Minibinder substitutions against a DUF11 domain

An arginine sits in a loop at one edge of this site, a long positive side chain beside strands rich in valine and threonine. The target is a DUF11 domain-containing protein from Chloroflexota, possibly just one domain of it, and the binder is a 90-residue helical minibinder.

Target: MPPTSQPPPAAPTATPLPALFDPYIIKQVNLEQARPGDIVVFTIEVINPNPVSIDNVVVGDAISPLVDYLSASVPRGNFSFDAGSRTWTLALGTMGPGERVVFTITTRVNERAQPPANVLNTAVLTSSQGVTQSNTVAVLIVPAELPGTGRR

Starting binder: MSVKEKIKKQIAKSMKRLDEIKKIIEKGKFKPETRANLEQAFAQIALQLKLQLKMAKILKDSELEKQIEKQKKVADELKDKLEEEVKKNQ

This is the structural model for those sequences.
């Protein structure tokens, strides 16, 4: 009769993955103060700090009602802006180890901005590692300069 | 912290934010800047819930999906209430 013993099964199927960090998301703005009609540019930096890829990376944000969306400069991914909800998203998909993506959202302060007012903005990121948020940036809206002052 | 726990933490944070917004709307008198901030807050919450729902579906966690849908319904109702209050003041 052949022996009934078998080699042991392969290693356990549930090998724990190393703990991974959320992607870093950093938001900057080109102006600390702006006047109605001024161009305000938000710069978003996303970094995968892990030694492995992170999947399902989506960045998004709701822009202030005090600005109008003009354009985005995006190096890769699927970008969209929805005028009805006043939100944008950038679907980056998979970010490789150490990958850094930097993109911009260009806006203009609109007439609804009645000084003094604040434009506040915080982006959200979701990925296979969960949900995180950027820092909050703030732009103080100040009155237009009077003619002849020469200051901007 | 697990992905599920991170999502639950954000749900709880959003619930607290919605409760604060409810109180502001119920007072019925607010500045134009406050109105703008509330409009942006609703858009932020809606986007966040949409993205979190996608993650809950990837996790195949139907209980979490139901929690997110319930919060979306609360947010939509408050947004409608804000729009009604804004109309009264025009």
């Amino acid at each position: 009769m052949p022996p009934t013993s078998q080699p042991p099964p392969a290693a356990p199927t549930a090998t724990p993955l190393p703990a991974l960090f959320d992607p870093y998301i950093i938001k900057q703005v080109n102006l600390e103060q702006a006047r109605p009609g001024d161009i305000v540019v938000f710069t978003i930096e996303v970094i995968n700090p892990n030694p492995v890829s992170i999947d399902n990376v989506v960045v998004g944000d709701a822009i202030s009602p005090l600005v109008d969306y003009l354009s985005a400069s995006v190096p890769r991914g699927n970008f969209s802006f929805d005028a009805g909800s006043r939100t944008w998203t950038l679907a980056l998909g998979t970010m490789g180890p150490g990958e850094r993506v930097v993109f911009t959202i260009t806006t203009r302060v609109n007439e609804r901005a009645q000084p003094p007012a604040n434009v506040l903005n915080t982006a959200v990121l979701t990925s296979s590692q969960g949900v995180t948020q950027s820092n909050t940036v703030a732009v103080l809206i100040v009155p237009a300069e009077l003619p002849g002052t020469g200051r901007r | 912290m697990s992905v599920k726990e991170k999502i639950k933490k954000q749900i709880a944070k959003s619930m607290k934010r919605l409760d604060e917004i409810k109180k502001i709307i119920e007072k019925g008198k607010f500045k134009p800047e406050t109105r703008a901030n509330l409009e942006q807050a609703f858009a932020q919450i809606a986007l966040q819930l949409k993205l979190q729902l996608k993650m809950a579906k990837i996790l195949k966690d139907s209980e979490l999906e139901k929690q997110i849908e319930k919060q979306k319904k609360v947010a939509d109702e408050l947004k409608d209430k804000l729009e009604e209050e804004v109309k009264k003041n025009q």

Nothing here has been made or assayed; structures and binding effects alike are computed. Each design modifies the incumbent, the best binder so far. Substituted residues are the binder's, and the partners they touch are the target's. Binder positions 3 to 13 lie in helix 1, and 33 to 58 in helix 2.

The first design combines E33S and E39Q. E33 rests on target A117 and hydrogen-bonds to the N118 backbone, while E39 forms a salt bridge with R112. Predicted affinity seems about the same as the incumbent's, so the starting binder stays. S33 keeps only A117 and Q39 grazes P65, suggesting that neither polar link is indispensable.

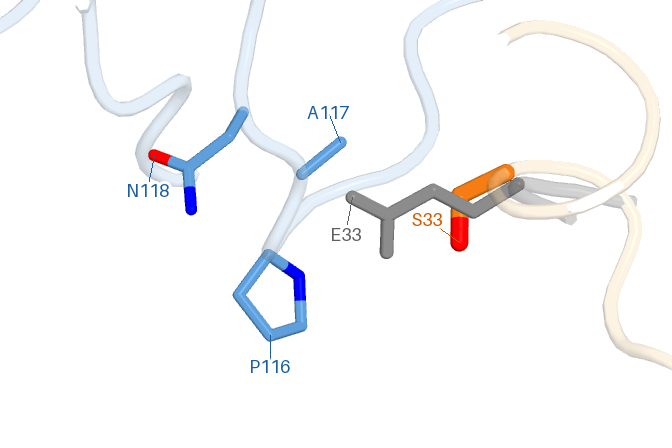
E33S near target A117 and N118, with the old side chain gray, the new one orange and the target blue. The close-ups each come from a single predicted structure, whose polar contacts are dashed; the text counts only contacts that most of the models share.

Next come Q40T and L51W. Q40 hydrogen-bonds to the A62 and L120 backbones and lies along I63, S64 and P65; L51 touches V58 and T126. So edited, the binder is expected to bind far less strongly. No reliable pose emerges. Threonine may be too short, or tryptophan too bulky.

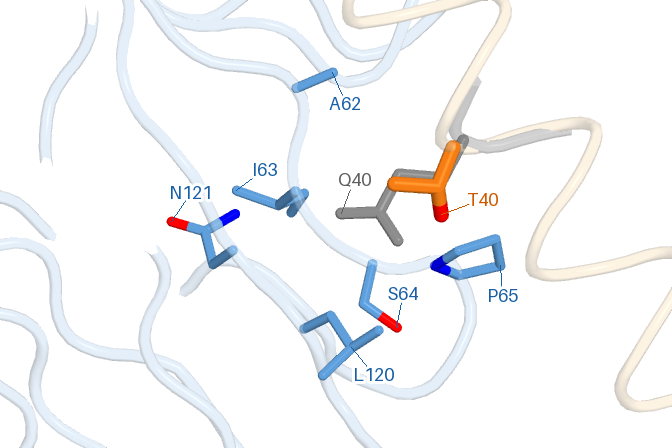
Q40T, overlaid on the incumbent's pose, near target A62, P65 and L120.

Q10W and L47Q replace a glutamine against V131 and a leucine lying over G60, D61 and T87. With both introduced, predicted affinity falls sharply, and the binder's placement is uncertain. Glycine leaves a strand's surface open, and a polar amide may cover it less well than leucine.

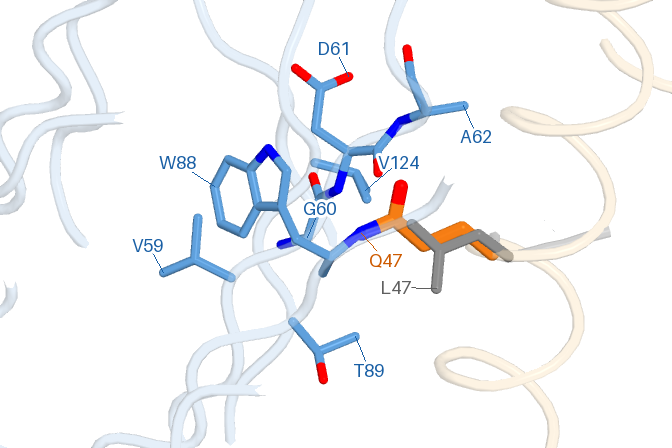
L47Q, overlaid on the incumbent's pose, near target G60, D61 and V124.

The following design carries E33Q, E39D, Q44N and I58M. Alongside the two glutamates, it changes Q44, which touches A62, and I58, which brushes N56. Modelled binding comes out much weaker. Q33 keeps its backbone bond and N44 gains one to A62, but D39 loses R112 and binder A36 leaves P65. The lost salt bridge is an incomplete explanation, since the E39Q design tolerates that loss.

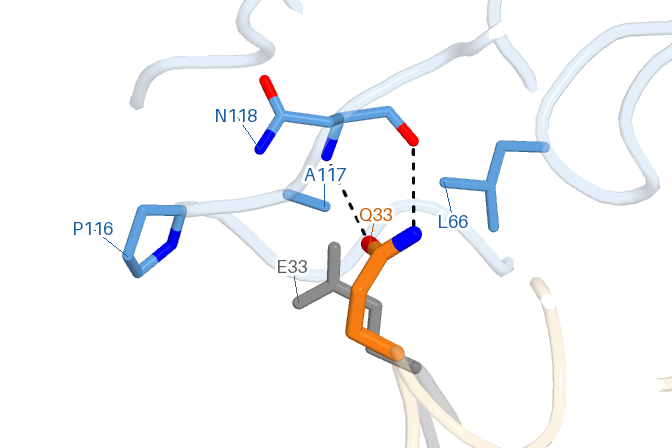
E33Q beside target P116, A117 and N118.

E39N, L47F, L51F and M55H alter the salt bridge, both interface leucines and a methionine resting on S127. Under this variant, interaction is predicted to be strongly disfavoured. Without a dependable pose the cause is unclear, though three new rings along one helix face could crowd it.

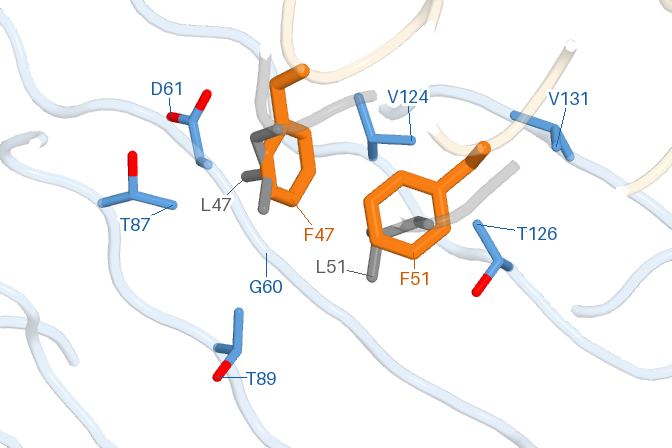
L47F and L51F near target G60, T87, V124 and T126.

V3Q, A36F, E39W and Q40N come together. V3 touches Q129, while the other old residues face P65, R112 and the surrounding backbone. The bottom line is much poorer predicted binding, with no settled arrangement. Large rings may not fit by the P65 loop, and asparagine has less reach than glutamine.

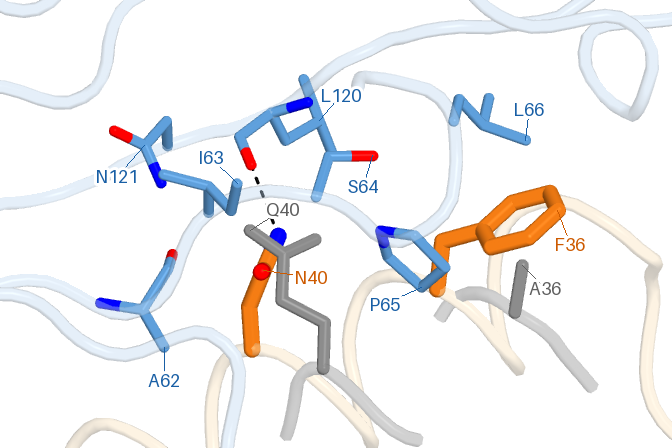
Q40N and A36F near target A62, P65, L66 and L120.

K13S changes a lysine with no steady partner, and A36G removes the methyl group resting on P65. The variant's computed affinity appears far lower. G36 only skims P65, and binder E33 loses A117 and N118. Glycine may both loosen the helix and remove a small support, although K13S is not ruled out.

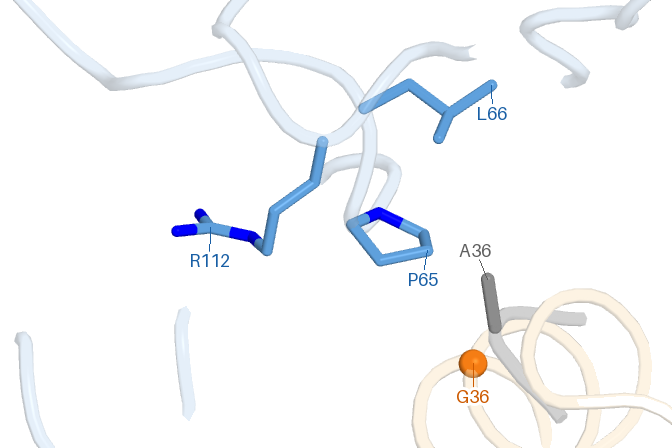
A36G near target P65, L66 and R112.

The next set is K6E, E33Y, E39K and Q48D. K6 pairs with D22 and bonds to the Q129 backbone, Q48 touches V124, and the glutamates meet N118 and R112. These substitutions are expected to make binding much weaker. The model finds no convincing pose. Plausibly, the charge reversals repel D22 and R112, and aspartate suits the greasy V124 poorly.

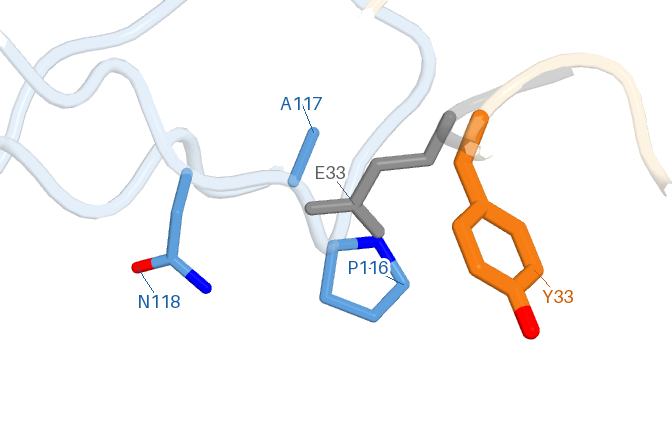
E33Y, overlaid on the incumbent's pose, near target A117 and N118.

Q10W returns with E33H, changing the contacts at V131 and at A117 and N118. Predicted affinity holds roughly steady, and the incumbent stays. W10 bonds to the V131 backbone and spreads over T132 and Q133, while H33 keeps only A117. Tryptophan can apparently fit here, which points to L47Q as the earlier pairing's liability.

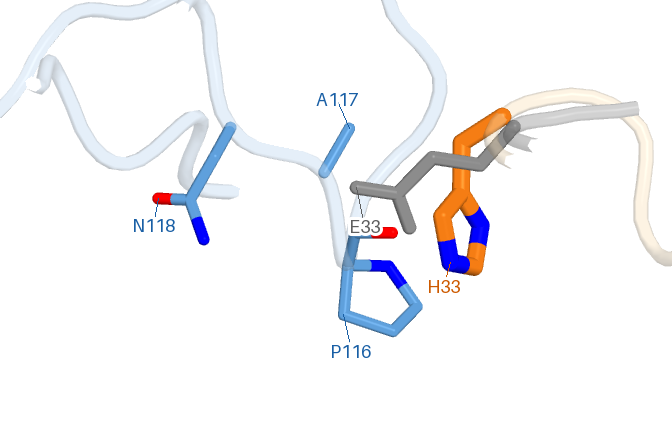
E33H beside target P116, A117 and N118.

E33V and Q40V replace two side chains that hydrogen-bond to target backbone, at N118 and at A62 and L120. Computed binding comes out far weaker, with no trustworthy pose. Position 33 has already done without its bond, so suspicion falls on V40, short and β-branched like threonine.

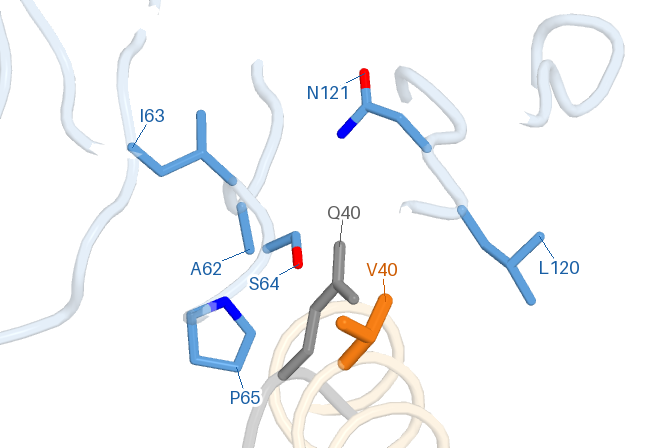
Q40V near target A62, S64, P65 and L120.

E33L, A36I, L47Y and M55T span helix 2, whose old residues here touch A117, P65, G60 and S127, among others. Interaction is predicted to be heavily disfavoured, and the docking is unresolved. Extra bulk at 36 or 47 could be responsible, but neither is isolated.

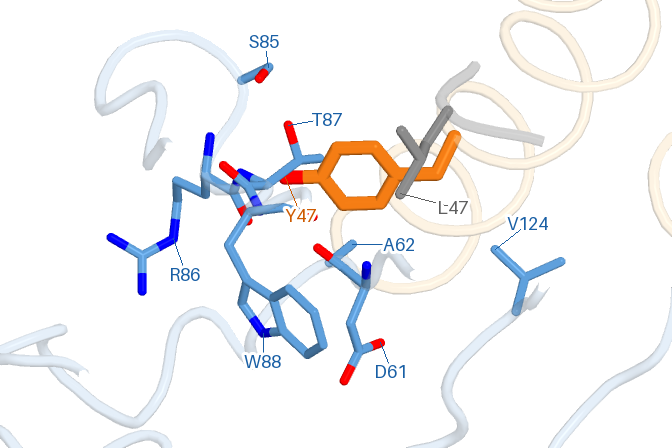
L47Y, overlaid on the incumbent's pose, near target D61, A62 and T87.

V3T and E39D change the contacts with Q129 and R112. The result is far poorer predicted binding. T3 gains a bond to the S128 backbone, while D39 has no steady partner. Both aspartate designs fare badly whereas the glutamine one does not, so length or helix-forming tendency may matter more than charge at 39.

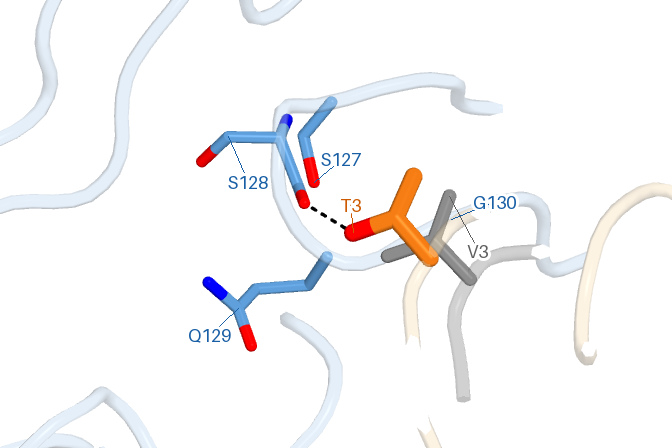
V3T beside target S128, Q129 and G130.

Next are E33Q, Q48M, L51F and Q52L. Beyond E33 at N118, the old residues touch V124, V58, T126 and V131. Modelled affinity is higher, and this design becomes the incumbent. F51 spreads across V58, V59, G60, T89, V124 and T126, and M48 spans V124 and V131. Q33 keeps its bond, and L52 just brushes V131. Fuller nonpolar cover of the valine-rich strands probably helps, though the credit is shared. L51F alone evidently does not explain the earlier poor design containing it.

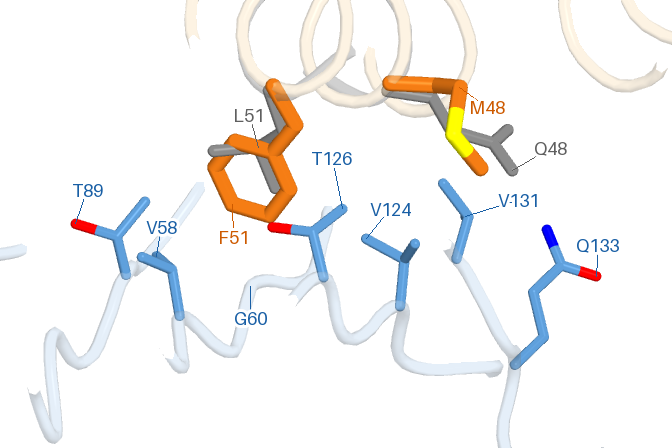
L51F and Q48M against target V58, G60, V124, T126 and V131.

M48A and F51V shrink the two side chains now covering those strands. With them, the binder is expected to bind far less strongly. A48 has no steady contact and V51 retains only T126, supporting the idea that this patch needs large side chains.

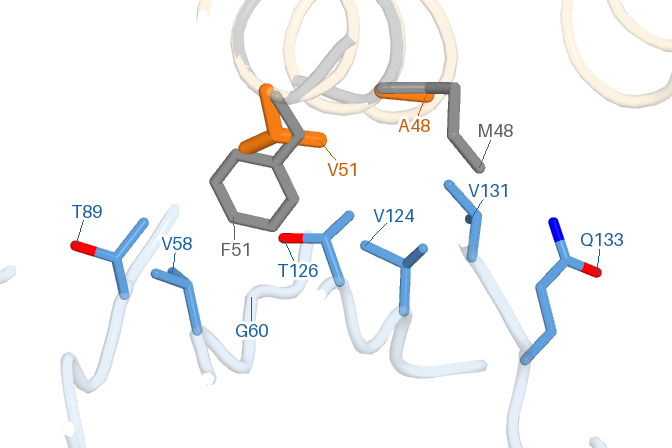
F51V and M48A near target V58, V124, T126 and V131.

Q10Y and Q40L replace the glutamines at V131 and at the A62 and L120 backbones. Predicted affinity stays about level, so neither is kept. Y10 touches V131 and Q133, and L40 sits against A62 and L120 without hydrogen bonds. Unless tyrosine masks a loss, position 40 may need reach more than polarity, since threonine, valine and asparagine all appear in much weaker designs.

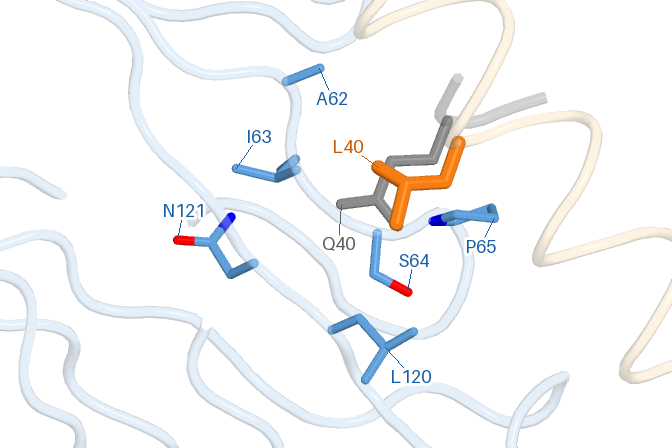
Q40L near target A62, I63, P65 and L120.

Q10H and M55N change the glutamine on V131 and a methionine that now touches T126, G130 and V131. Computed binding comes out stronger, making this the incumbent. H10 bonds to the V131 backbone, N55 bonds to T126 while staying against G130, and binder F51 trades T89 for L125. Hydrogen bonds bordering the nonpolar patch may explain the gain. W10 also bonded to that backbone without a net benefit, however, and neither substitution is tested alone.

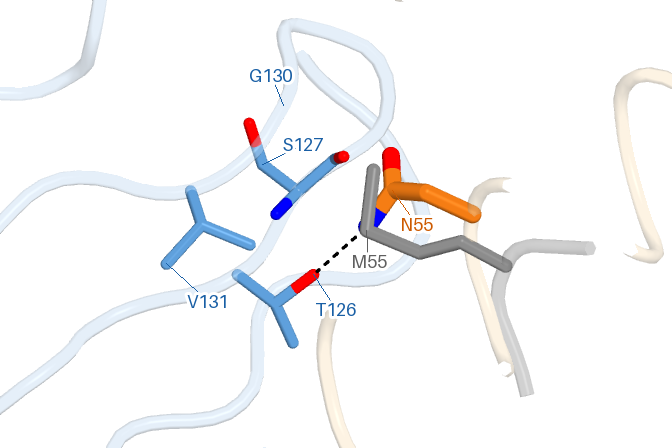
M55N beside target T126, S127, G130 and V131.

K13D, Q33H, E39S and F51H alter the unpartnered lysine, the N118 bond, the R112 salt bridge and the ring on the valines. Interaction is predicted to be strongly disfavoured, with no clear pose. A smaller, polar ring probably covers the valines poorly, though the shortened residue at 39 or the new charge at 13 could contribute.

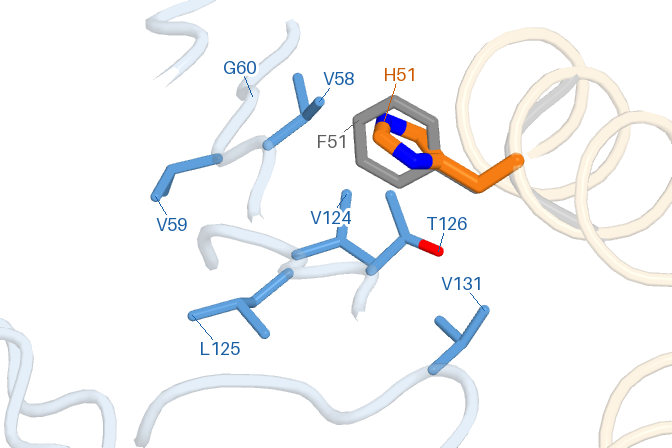
F51H, overlaid on the incumbent's pose, near target V58, V124 and T126.

The best design overall carries Q10H, E33Q, Q48M, L51F, Q52L and M55N. It is predicted to bind far better than the start, with a confidently modelled interface.

Final binder: MSVKEKIKKHIAKSMKRLDEIKKIIEKGKFKPQTRANLEQAFAQIALMLKFLLKNAKILKDSELEKQIEKQKKVADELKDKLEEEVKKNQ

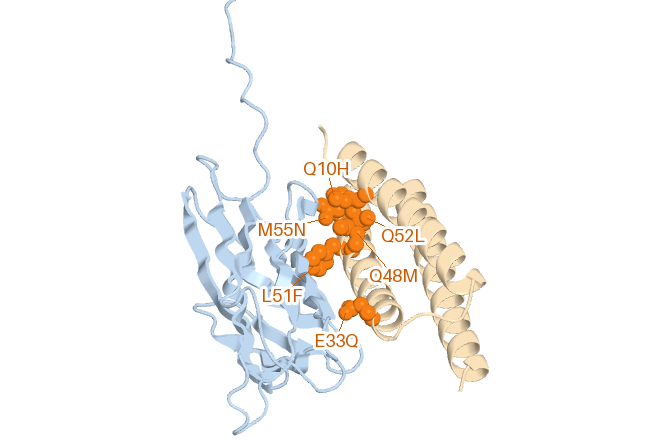
The final complex, target pale blue and binder pale orange, with changed side chains as orange spheres.

The predictions favour a nonpolar centre on helix 2: leucine at 47 over target G60, and methionine at 48, phenylalanine at 51 and leucine at 52 over V58, V124 and V131. Around it, they favour hydrogen bonds from H10 to the V131 backbone and from N55 to T126, with K6 still paired to D22. Near the target's P65 loop they prefer alanine at 36, glutamate or glutamine at 39, and glutamine or leucine at 40. Positions 10 and 33 tolerate some variety. The changes to avoid, though all were judged in combination, are shrinking 48 and 51, polar or aromatic replacements at 47, glycine or bulk at 36, short side chains at 39 and 40, and charges that repel target D22 or R112.